Side-chain substitutions in an antibody Fv against hamster uteroglobin

The binding site on uteroglobin from Mesocricetus auratus poses a mixed chemical problem. Its helices place phenylalanine, methionine and leucine beside glutamate and lysine, so a binder must cover nonpolar surface while leaving the neighboring charges access to water or a polar partner. All structures and binding outcomes here are computed predictions, and none comes from an assay.

Target sequence: DTCPGFFQVLEFLFMGSESSYEAALKFYNPGSDLQDSGTQLKKLVDTLPQKTRMNIMKLSEIILTSPLCNQDLSV

Starting Fv sequence: VH: EVQLVQSGAEVKKPGESLKISCKGSGYTFTKYYIGWVRQMPGKGLEWMGMINPKTSVIYYSEKFKVQVTISADKSISTAYLQWSSLKASDTAMYYCARTLEAFSLELGYWGQGTLVTVSS VL: DIVMTQTPLSLSVTPGQPASISCRSSQSLEDGAGDSWLHWYLQKPGQSPQLLIYEASNRFSGVPDRFSGSGSGTDFTLKISRVEAEDVGVYYCMQTLKLPPTFGQGTKVEIK

Backbone model:
Amino acid sequence: DTCPGFFQVLEFLFMGSESSYEAALKFYNPGSDLQDSGTQLKKLVDTLPQKTRMNIMKLSEIILTSPLCNQDLSV
Amino acid sequence: EVQLVQSGAEVKKPGESLKISCKGSGYTFTKYYIGWVRQMPGKGLEWMGMINPKTSVIYYSEKFKVQVTISADKSISTAYLQWSSLKASDTAMYYCARTLEAFSLELGYWGQGTLVTVSS
Amino acid sequence: DIVMTQTPLSLSVTPGQPASISCRSSQSLEDGAGDSWLHWYLQKPGQSPQLLIYEASNRFSGVPDRFSGSGSGTDFTLKISRVEAEDVGVYYCMQTLKLPPTFGQGTKVEIK
Repeated sequence: DTCPGFFQVLEFLFMGSESSYEAALKFYNPGSDLQDSGTQLKKLVDTLPQKTRMNIMKLSEIILTSPLCNQDLSV
Repeated sequence: EVQLVQSGAEVKKPGESLKISCKGSGYTFTKYYIGWVRQMPGKGLEWMGMINPKTSVIYYSEKFKVQVTISADKSISTAYLQWSSLKASDTAMYYCARTLEAFSLELGYWGQGTLVTVSS
Repeated sequence: DIVMTQTPLSLSVTPGQPASISCRSSQSLEDGAGDSWLHWYLQKPGQSPQLLIYEASNRFSGVPDRFSGSGSGTDFTLKISRVEAEDVGVYYCMQTLKLPPTFGQGTKVEIK
């Protein structure tokens, strides 16, 4: 199994089920407080209109592949 | 011009493995999800799962999660559905389909189907 | 999972007459912006399914205007204003509001 990258975690957040997102977070062993915060975020994201969630993923893809900013998130 | 071409019909025995393919053309393969749909003989349509070919993120129906593996090779614009050990109950027509929009779920373009027959 | 129920399961129509197919979902298919995530497909004999209507009422490219979709919430309808021989096959509704997407059981349309 490969570890989920940041974009894959975003994809689970906006497009996936609550359980798949929680599993992706647990891979990184974040502790209960951070896991609970992630779950709360997922619940809020799931109240967004479906087109909004789709568009956020499209926007994220544009940002991450833009030649204007060739930096990873660790910077 | 969007086309999904699936591999040919298969006749198998229980316990054998199988990997069927779905090659996309006429569009940017990595921009759209590819889903798999099962239709058992004389029955309706069942969504099995889908894959983002760019990231390899896979969403499975719980019914099929243990039964099949979905994968893709973006270098050759091909998605796959595979079984490690076929059962007679796997006899069905299997369709791949591309979603209508990026990051959407509705299926806009369909392959021609692959008939899988599993008999002892 | 959201259960999709179609009625009738079978329909015989005289050519040129209208047809109407109903699809009911076990939960609302509207999202927070009022869009309905309900789609209609036709599977002609021996063929793959093809998209007819997306988001309840939008005709897909190339679909004749005799096909129309309507409805909201849990109740949706596909209408064919004048059935032609090429319209025979099995019609399915599909929801994509929640994972996993689910199909109705199908409505077989025949010419009598």

Numbering is sequential along each chain. Binder residues are labeled heavy or light, and residues without a chain label belong to the target. Each candidate is made from, and compared with, the working design, which is the best so far and initially the starting Fv.

(1) The candidate with heavy p.Asn52His and light p.Trp37Phe is predicted to bind about as tightly as the starting Fv. In CDR-H2, histidine gives up the asparagine's hydrogen bond to Glu11, while heavy Tyr33 and heavy Thr55 gain packing against that glutamate, perhaps in compensation. In the light framework, phenylalanine covers Gln50 and Lys51 as tryptophan does. Neither substitution is kept.

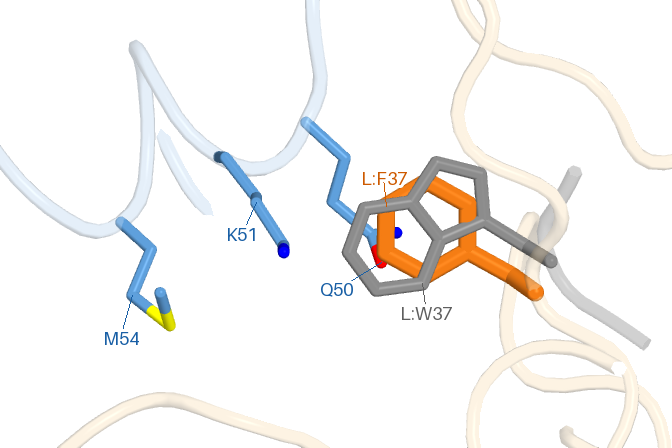
Light p.Trp37Phe is shown near target Gln50, Lys51 and Met54, with the old side chain gray, the new one orange and target residues blue. The close-ups each come from a single predicted structure, whose polar contacts are dashed; the text goes by what most predictions agree on, which may be fewer bonds.

(2) Heavy p.Lys54Phe is predicted to bind more tightly. This CDR-H2 position exchanges a salt bridge to Glu61 for packing against Phe7 and Leu64. An exposed ion pair competes with water and often yields little, so covering the adjacent nonpolar patch is plausibly the better use of the position. This candidate becomes the working design.

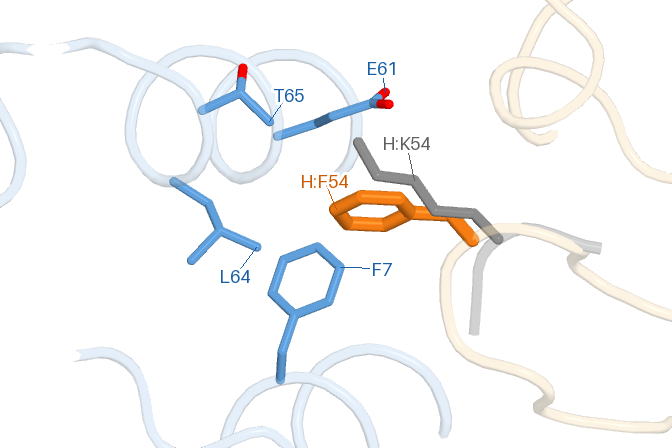
Heavy p.Lys54Phe is shown with target Phe7, Glu61, Leu64 and Thr65.

(3) Heavy p.Ala102Trp leaves predicted binding essentially unchanged. The CDR-H3 alanine rests against Lys58, and the indole extends that contact to Glu61 and Ile62, while heavy Glu101 shifts its packing from Met54 to Lys58. The wider footprint, partly over charged residues, brings no evident benefit, and alanine stays.

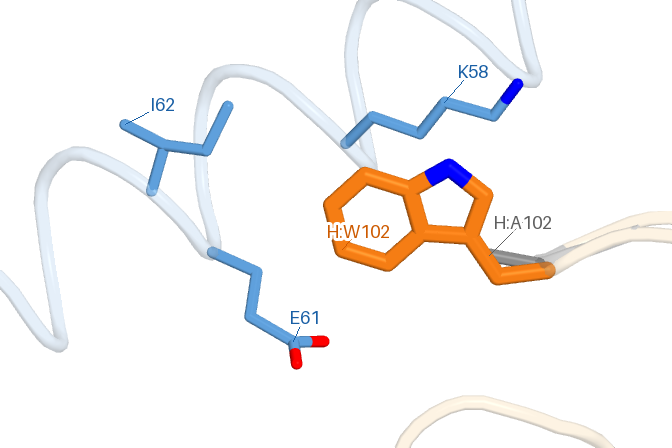
Heavy p.Ala102Trp is shown with target Lys58, Glu61 and Ile62.

(4) Heavy p.Phe54Met with heavy p.Leu105Ser is neither favored nor disfavored by the calculation. Methionine keeps the contact with Phe7 and lies against Glu61 instead of Leu64, suggesting that a long nonpolar chain can stand in for the ring. In CDR-H3, serine forfeits only the leucine's glancing contact with Gln50. The working design is unchanged.

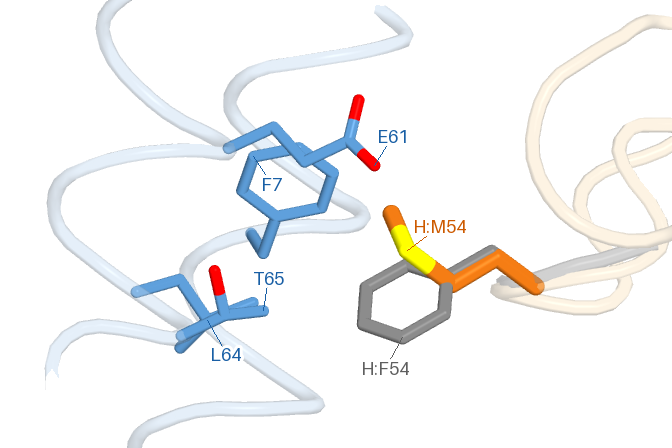
Heavy p.Phe54Met is shown with target Phe7, Glu61, Leu64 and Thr65.

(5) For heavy p.Ser104Tyr and light p.Leu99Ile, predicted binding matches that of the working design. The CDR-H3 tyrosine adds Lys58 to the serine's contact with Met54, whereas the CDR-L3 isoleucine leaves Gly16 and only grazes Met15. Nearby, heavy Phe103 trades Met15 for Phe7. Gains and losses may cancel, and the pair is set aside.

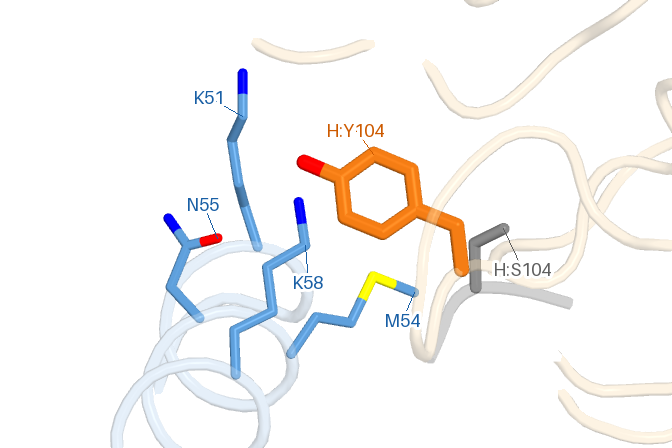
Heavy p.Ser104Tyr is shown with target Lys51, Met54, Asn55 and Lys58.

(6) Light p.Glu55Gln makes no appreciable difference to predicted binding. Removing this CDR-L2 charge breaks a salt bridge to Lys51, and the glutamine finds no lasting partner on the target. Heavy Glu101 picks up a bridge to the same lysine, which may explain the tolerance. Glutamate is retained.

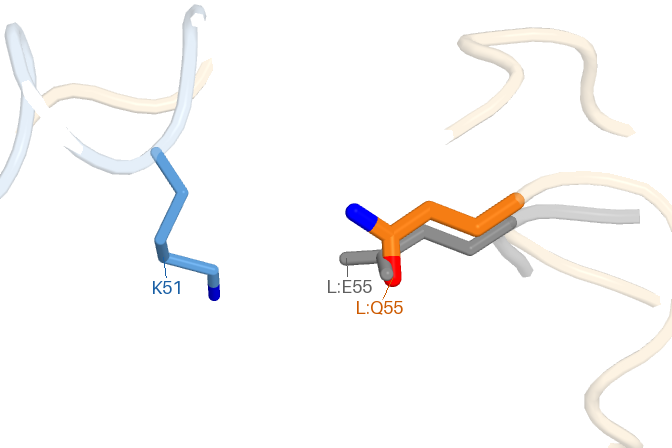
Light p.Glu55Gln is shown with target Lys51.

(7) Heavy p.Ser104Tyr, now paired with light p.Leu97Ser, is neutral in the calculation. Here tyrosine packs only against Met54, like the serine it replaces, and light position 97 in CDR-L3 remains at the fringe of Gln50. Heavy Glu101 loses its salt bridge to Lys58 as light Asp35 gains one to Lys51, possibly an even exchange. Neither substitution is carried forward.

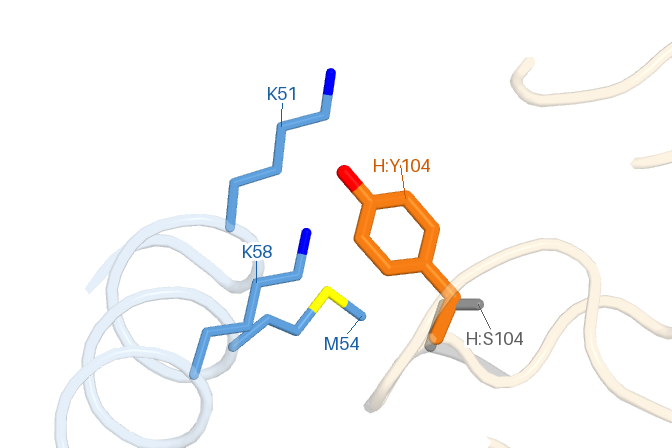
Heavy p.Ser104Tyr is shown with target Lys51, Met54 and Lys58.

(8) The candidate with heavy p.Tyr59Ala and heavy p.Ser104Val is predicted to bind slightly more weakly. The CDR-H2 tyrosine hydrogen-bonds to Glu11 and lies across Glu11, Met15 and Gly16, all of which alanine gives up. Valine preserves the Met54 contact. The missing ring is a likely cause, but heavy Glu101 also loses its contacts with Met54 and Lys58, and the two substitutions are not tested separately. Both are dropped.

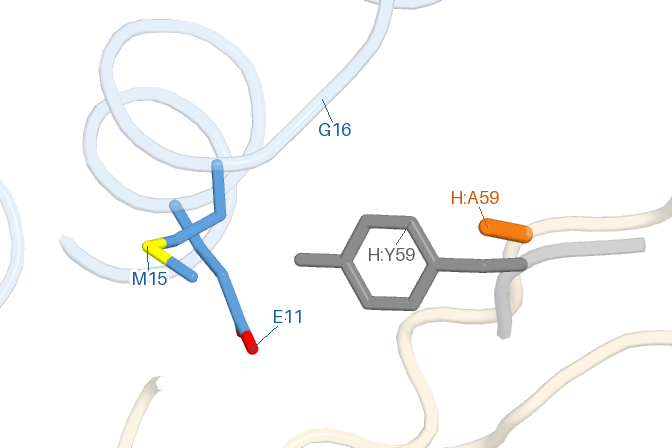
Heavy p.Tyr59Ala is shown with target Glu11, Met15 and Gly16.

(9) Light p.Gly32Ser with light p.Ala33Gly is favored by the calculation. Where the CDR-L1 glycine merely brushes Pro49, serine forms a hydrogen bond to the backbone of Thr47. The adjacent position loses most of its Pro49 packing, and light Asp35 gains a salt bridge to Lys51. The new polar contacts may outweigh the lost methyl group, and moving the glycine may help the loop adjust. Both substitutions enter the working design.

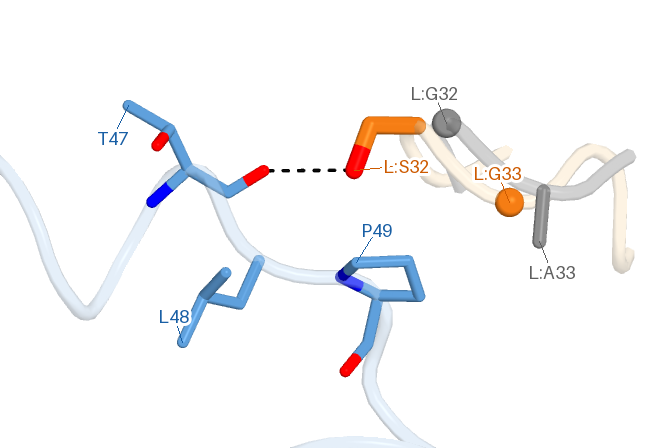
Light p.Gly32Ser and light p.Ala33Gly are shown with target Thr47, Leu48 and Pro49.

(10) With heavy p.Phe103Tyr and heavy p.Gly108Ala, both in CDR-H3, the Fv is predicted to bind slightly more tightly. The ring stays among Met15, Met54, Met57 and Lys58, and tyrosine adds a hydrogen bond to Glu61. Heavy Phe54 also gains packing against Glu61, while the light Asp35 salt bridge lapses. A hydroxyl plausibly suits this nonpolar patch with an acidic rim. Heavy position 108 makes no sustained target contact in either form, although an effect on loop shape cannot be excluded. The pair is carried forward.

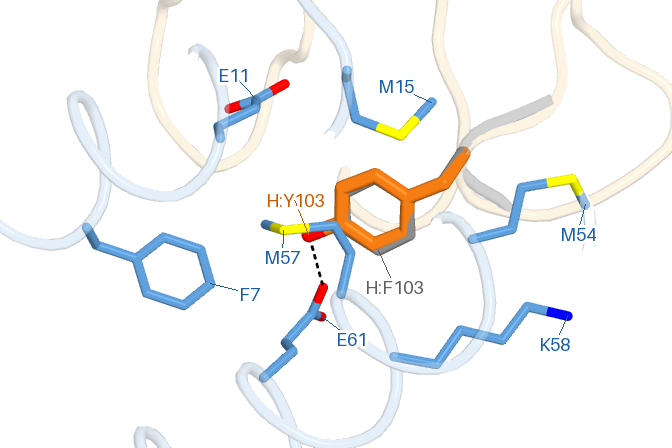
Heavy p.Phe103Tyr is shown with target residues including Met15, Met54, Met57, Lys58 and Glu61.

(11) Heavy p.Asn52His with light p.Leu29Val produces no clear change in predicted binding. Histidine again loses the hydrogen bond to Glu11, and heavy Tyr33 and heavy Thr55 again close against that residue. Neither leucine nor valine at the CDR-L1 position engages the target. The working design stands.

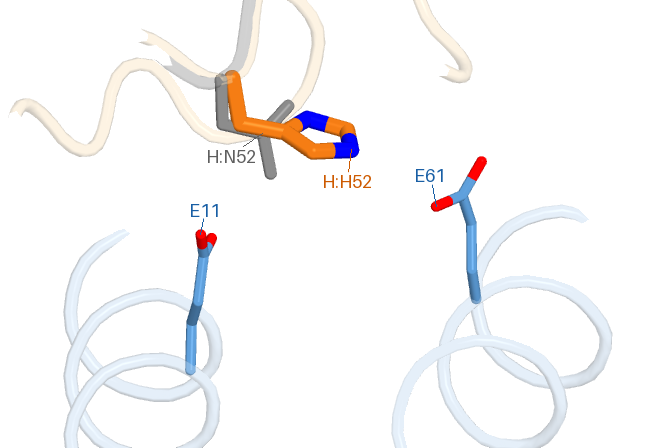
Heavy p.Asn52His is shown with target Glu11 and Glu61.

(12) The candidate with heavy p.Thr55Ser and heavy p.Leu105Tyr is predicted to bind more tightly. In CDR-H2, serine reproduces the threonine's packing against Phe7, backbone hydrogen bond to Gln8 and hydrogen bond to Glu11. Tyrosine replaces a marginal leucine contact with packing against Met15 and Gln50 and a hydrogen bond to the Met15 backbone. Heavy Tyr59 meanwhile moves its hydrogen bond to the Glu11 backbone. The tyrosine's longer reach offers one explanation, but either substitution may contribute. Both are adopted.

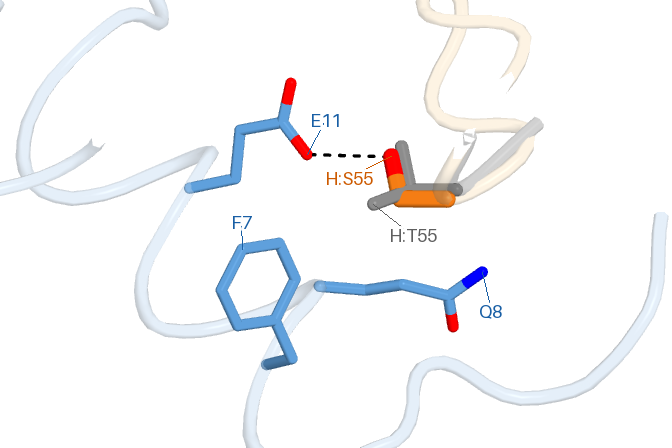
Heavy p.Thr55Ser is shown with target Phe7, Gln8 and Glu11.

(13) Heavy p.Phe54Val with heavy p.Tyr105Asn is disfavored by the calculation. Phenylalanine by now spans Phe7, Glu61, Leu64 and Thr65, whereas valine scarcely reaches Glu61. Asparagine loses the tyrosine's hold on Met15 and only skims Gln50. Both replacements appear too short to maintain these contacts, though their shares of the penalty are unknown. Neither is kept.

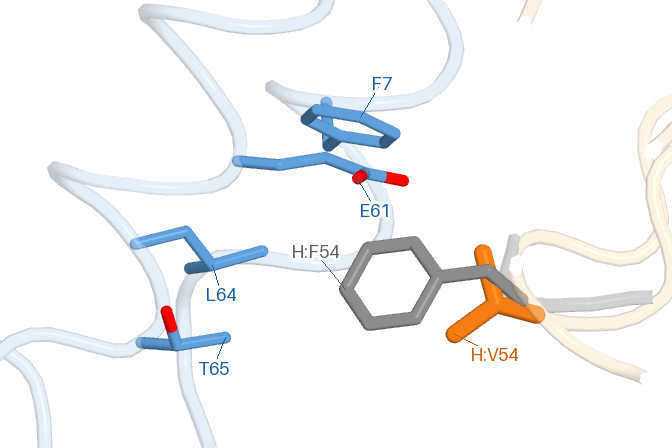
Heavy p.Phe54Val is shown with target Phe7, Glu61, Leu64 and Thr65.

(14) Heavy p.Tyr105Leu with light p.Leu97Thr is predicted to bind about as tightly as the working design. Restoring leucine removes the hydrogen bond to the Met15 backbone and the packing against Met15 and Gln50, while light position 97 stays peripheral. Heavy Glu101 gains a salt bridge to Lys51, but the contacts do not readily explain why the loss costs so little. This cautions against crediting heavy Tyr105 alone for the gain in candidate 12. The pair is set aside.

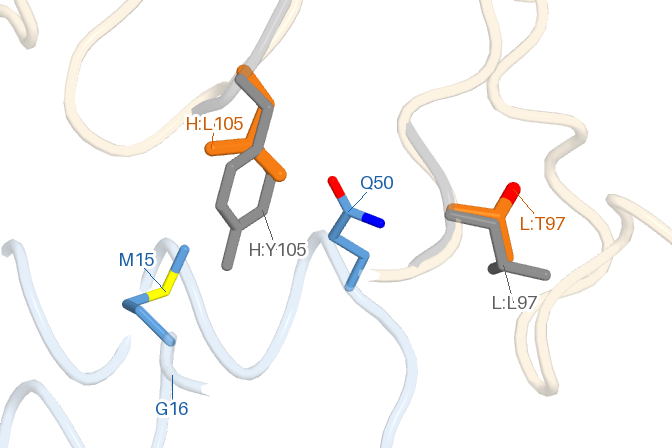
Heavy p.Tyr105Leu and light p.Leu97Thr are shown with target Met15, Gly16 and Gln50.

(15) Light p.Asp35Tyr leaves computed binding much as it is. In the current working design, this CDR-L1 aspartate both packs against Lys51 and forms a salt bridge with it. Tyrosine keeps only the packing, and heavy Glu101 again supplies a bridge, as in candidate 6, apparently making up the difference. Aspartate is retained.

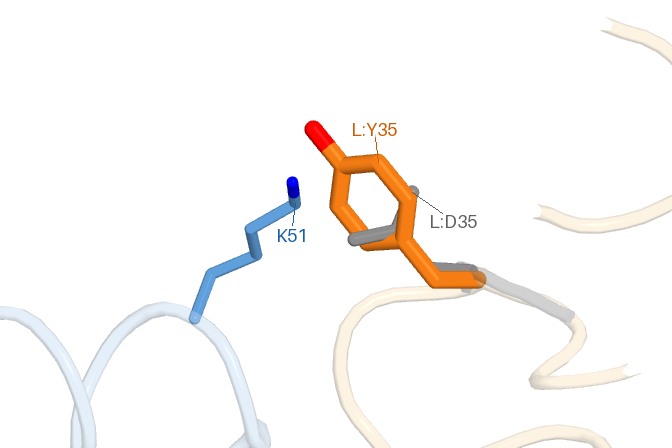
Light p.Asp35Tyr is shown with target Lys51.

The best design overall is candidate 12, which is predicted to bind far more tightly than the starting Fv and has a confidently modeled interface. Its heavy chain carries p.Lys54Phe, p.Thr55Ser, p.Phe103Tyr, p.Leu105Tyr and p.Gly108Ala, and its light chain carries p.Gly32Ser and p.Ala33Gly.

Final Fv sequence: VH: EVQLVQSGAEVKKPGESLKISCKGSGYTFTKYYIGWVRQMPGKGLEWMGMINPFSSVIYYSEKFKVQVTISADKSISTAYLQWSSLKASDTAMYYCARTLEAYSYELAYWGQGTLVTVSS VL: DIVMTQTPLSLSVTPGQPASISCRSSQSLEDSGGDSWLHWYLQKPGQSPQLLIYEASNRFSGVPDRFSGSGSGTDFTLKISRVEAEDVGVYYCMQTLKLPPTFGQGTKVEIK

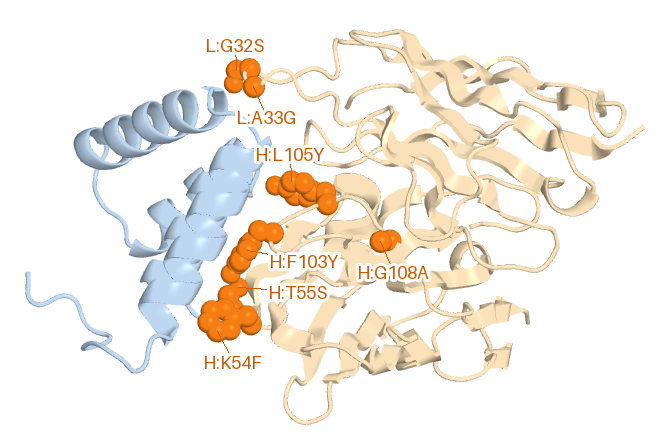
The final complex is shown with the target pale blue, the binder pale orange and side chains that differ from the start as orange spheres.

The predictions favor large side chains on this target's nonpolar patches, with hydrogen bonds at their edges. The clearest preference is for a sizeable hydrophobic residue over Phe7 at heavy position 54, where phenylalanine improves on lysine and methionine appears acceptable. Heavy Tyr103 covers the methionine cluster and reaches Glu61, while heavy Tyr59 and heavy Tyr105 combine packing around Met15 with bonds to the target backbone. Light Ser32 provides a small polar partner for the Thr47 backbone. Support for the introduced tyrosines and serines comes from paired substitutions, so each is best kept with its companion.

In the favored design, the target's charges also have partners: heavy Tyr33, heavy Asn52 and heavy Ser55 hydrogen-bond to Glu11, heavy Lys31 pairs with Glu61, and heavy Glu101 pairs with Lys58. Light Asp35 and light Glu55 meet Lys51, although neither charge appears individually essential. Extra bulk at heavy positions 102 and 104 brings no predicted gain. The change to avoid is replacing the aromatic residues at heavy positions 54, 59 and possibly 105 with short side chains, a feature of both disfavored candidates.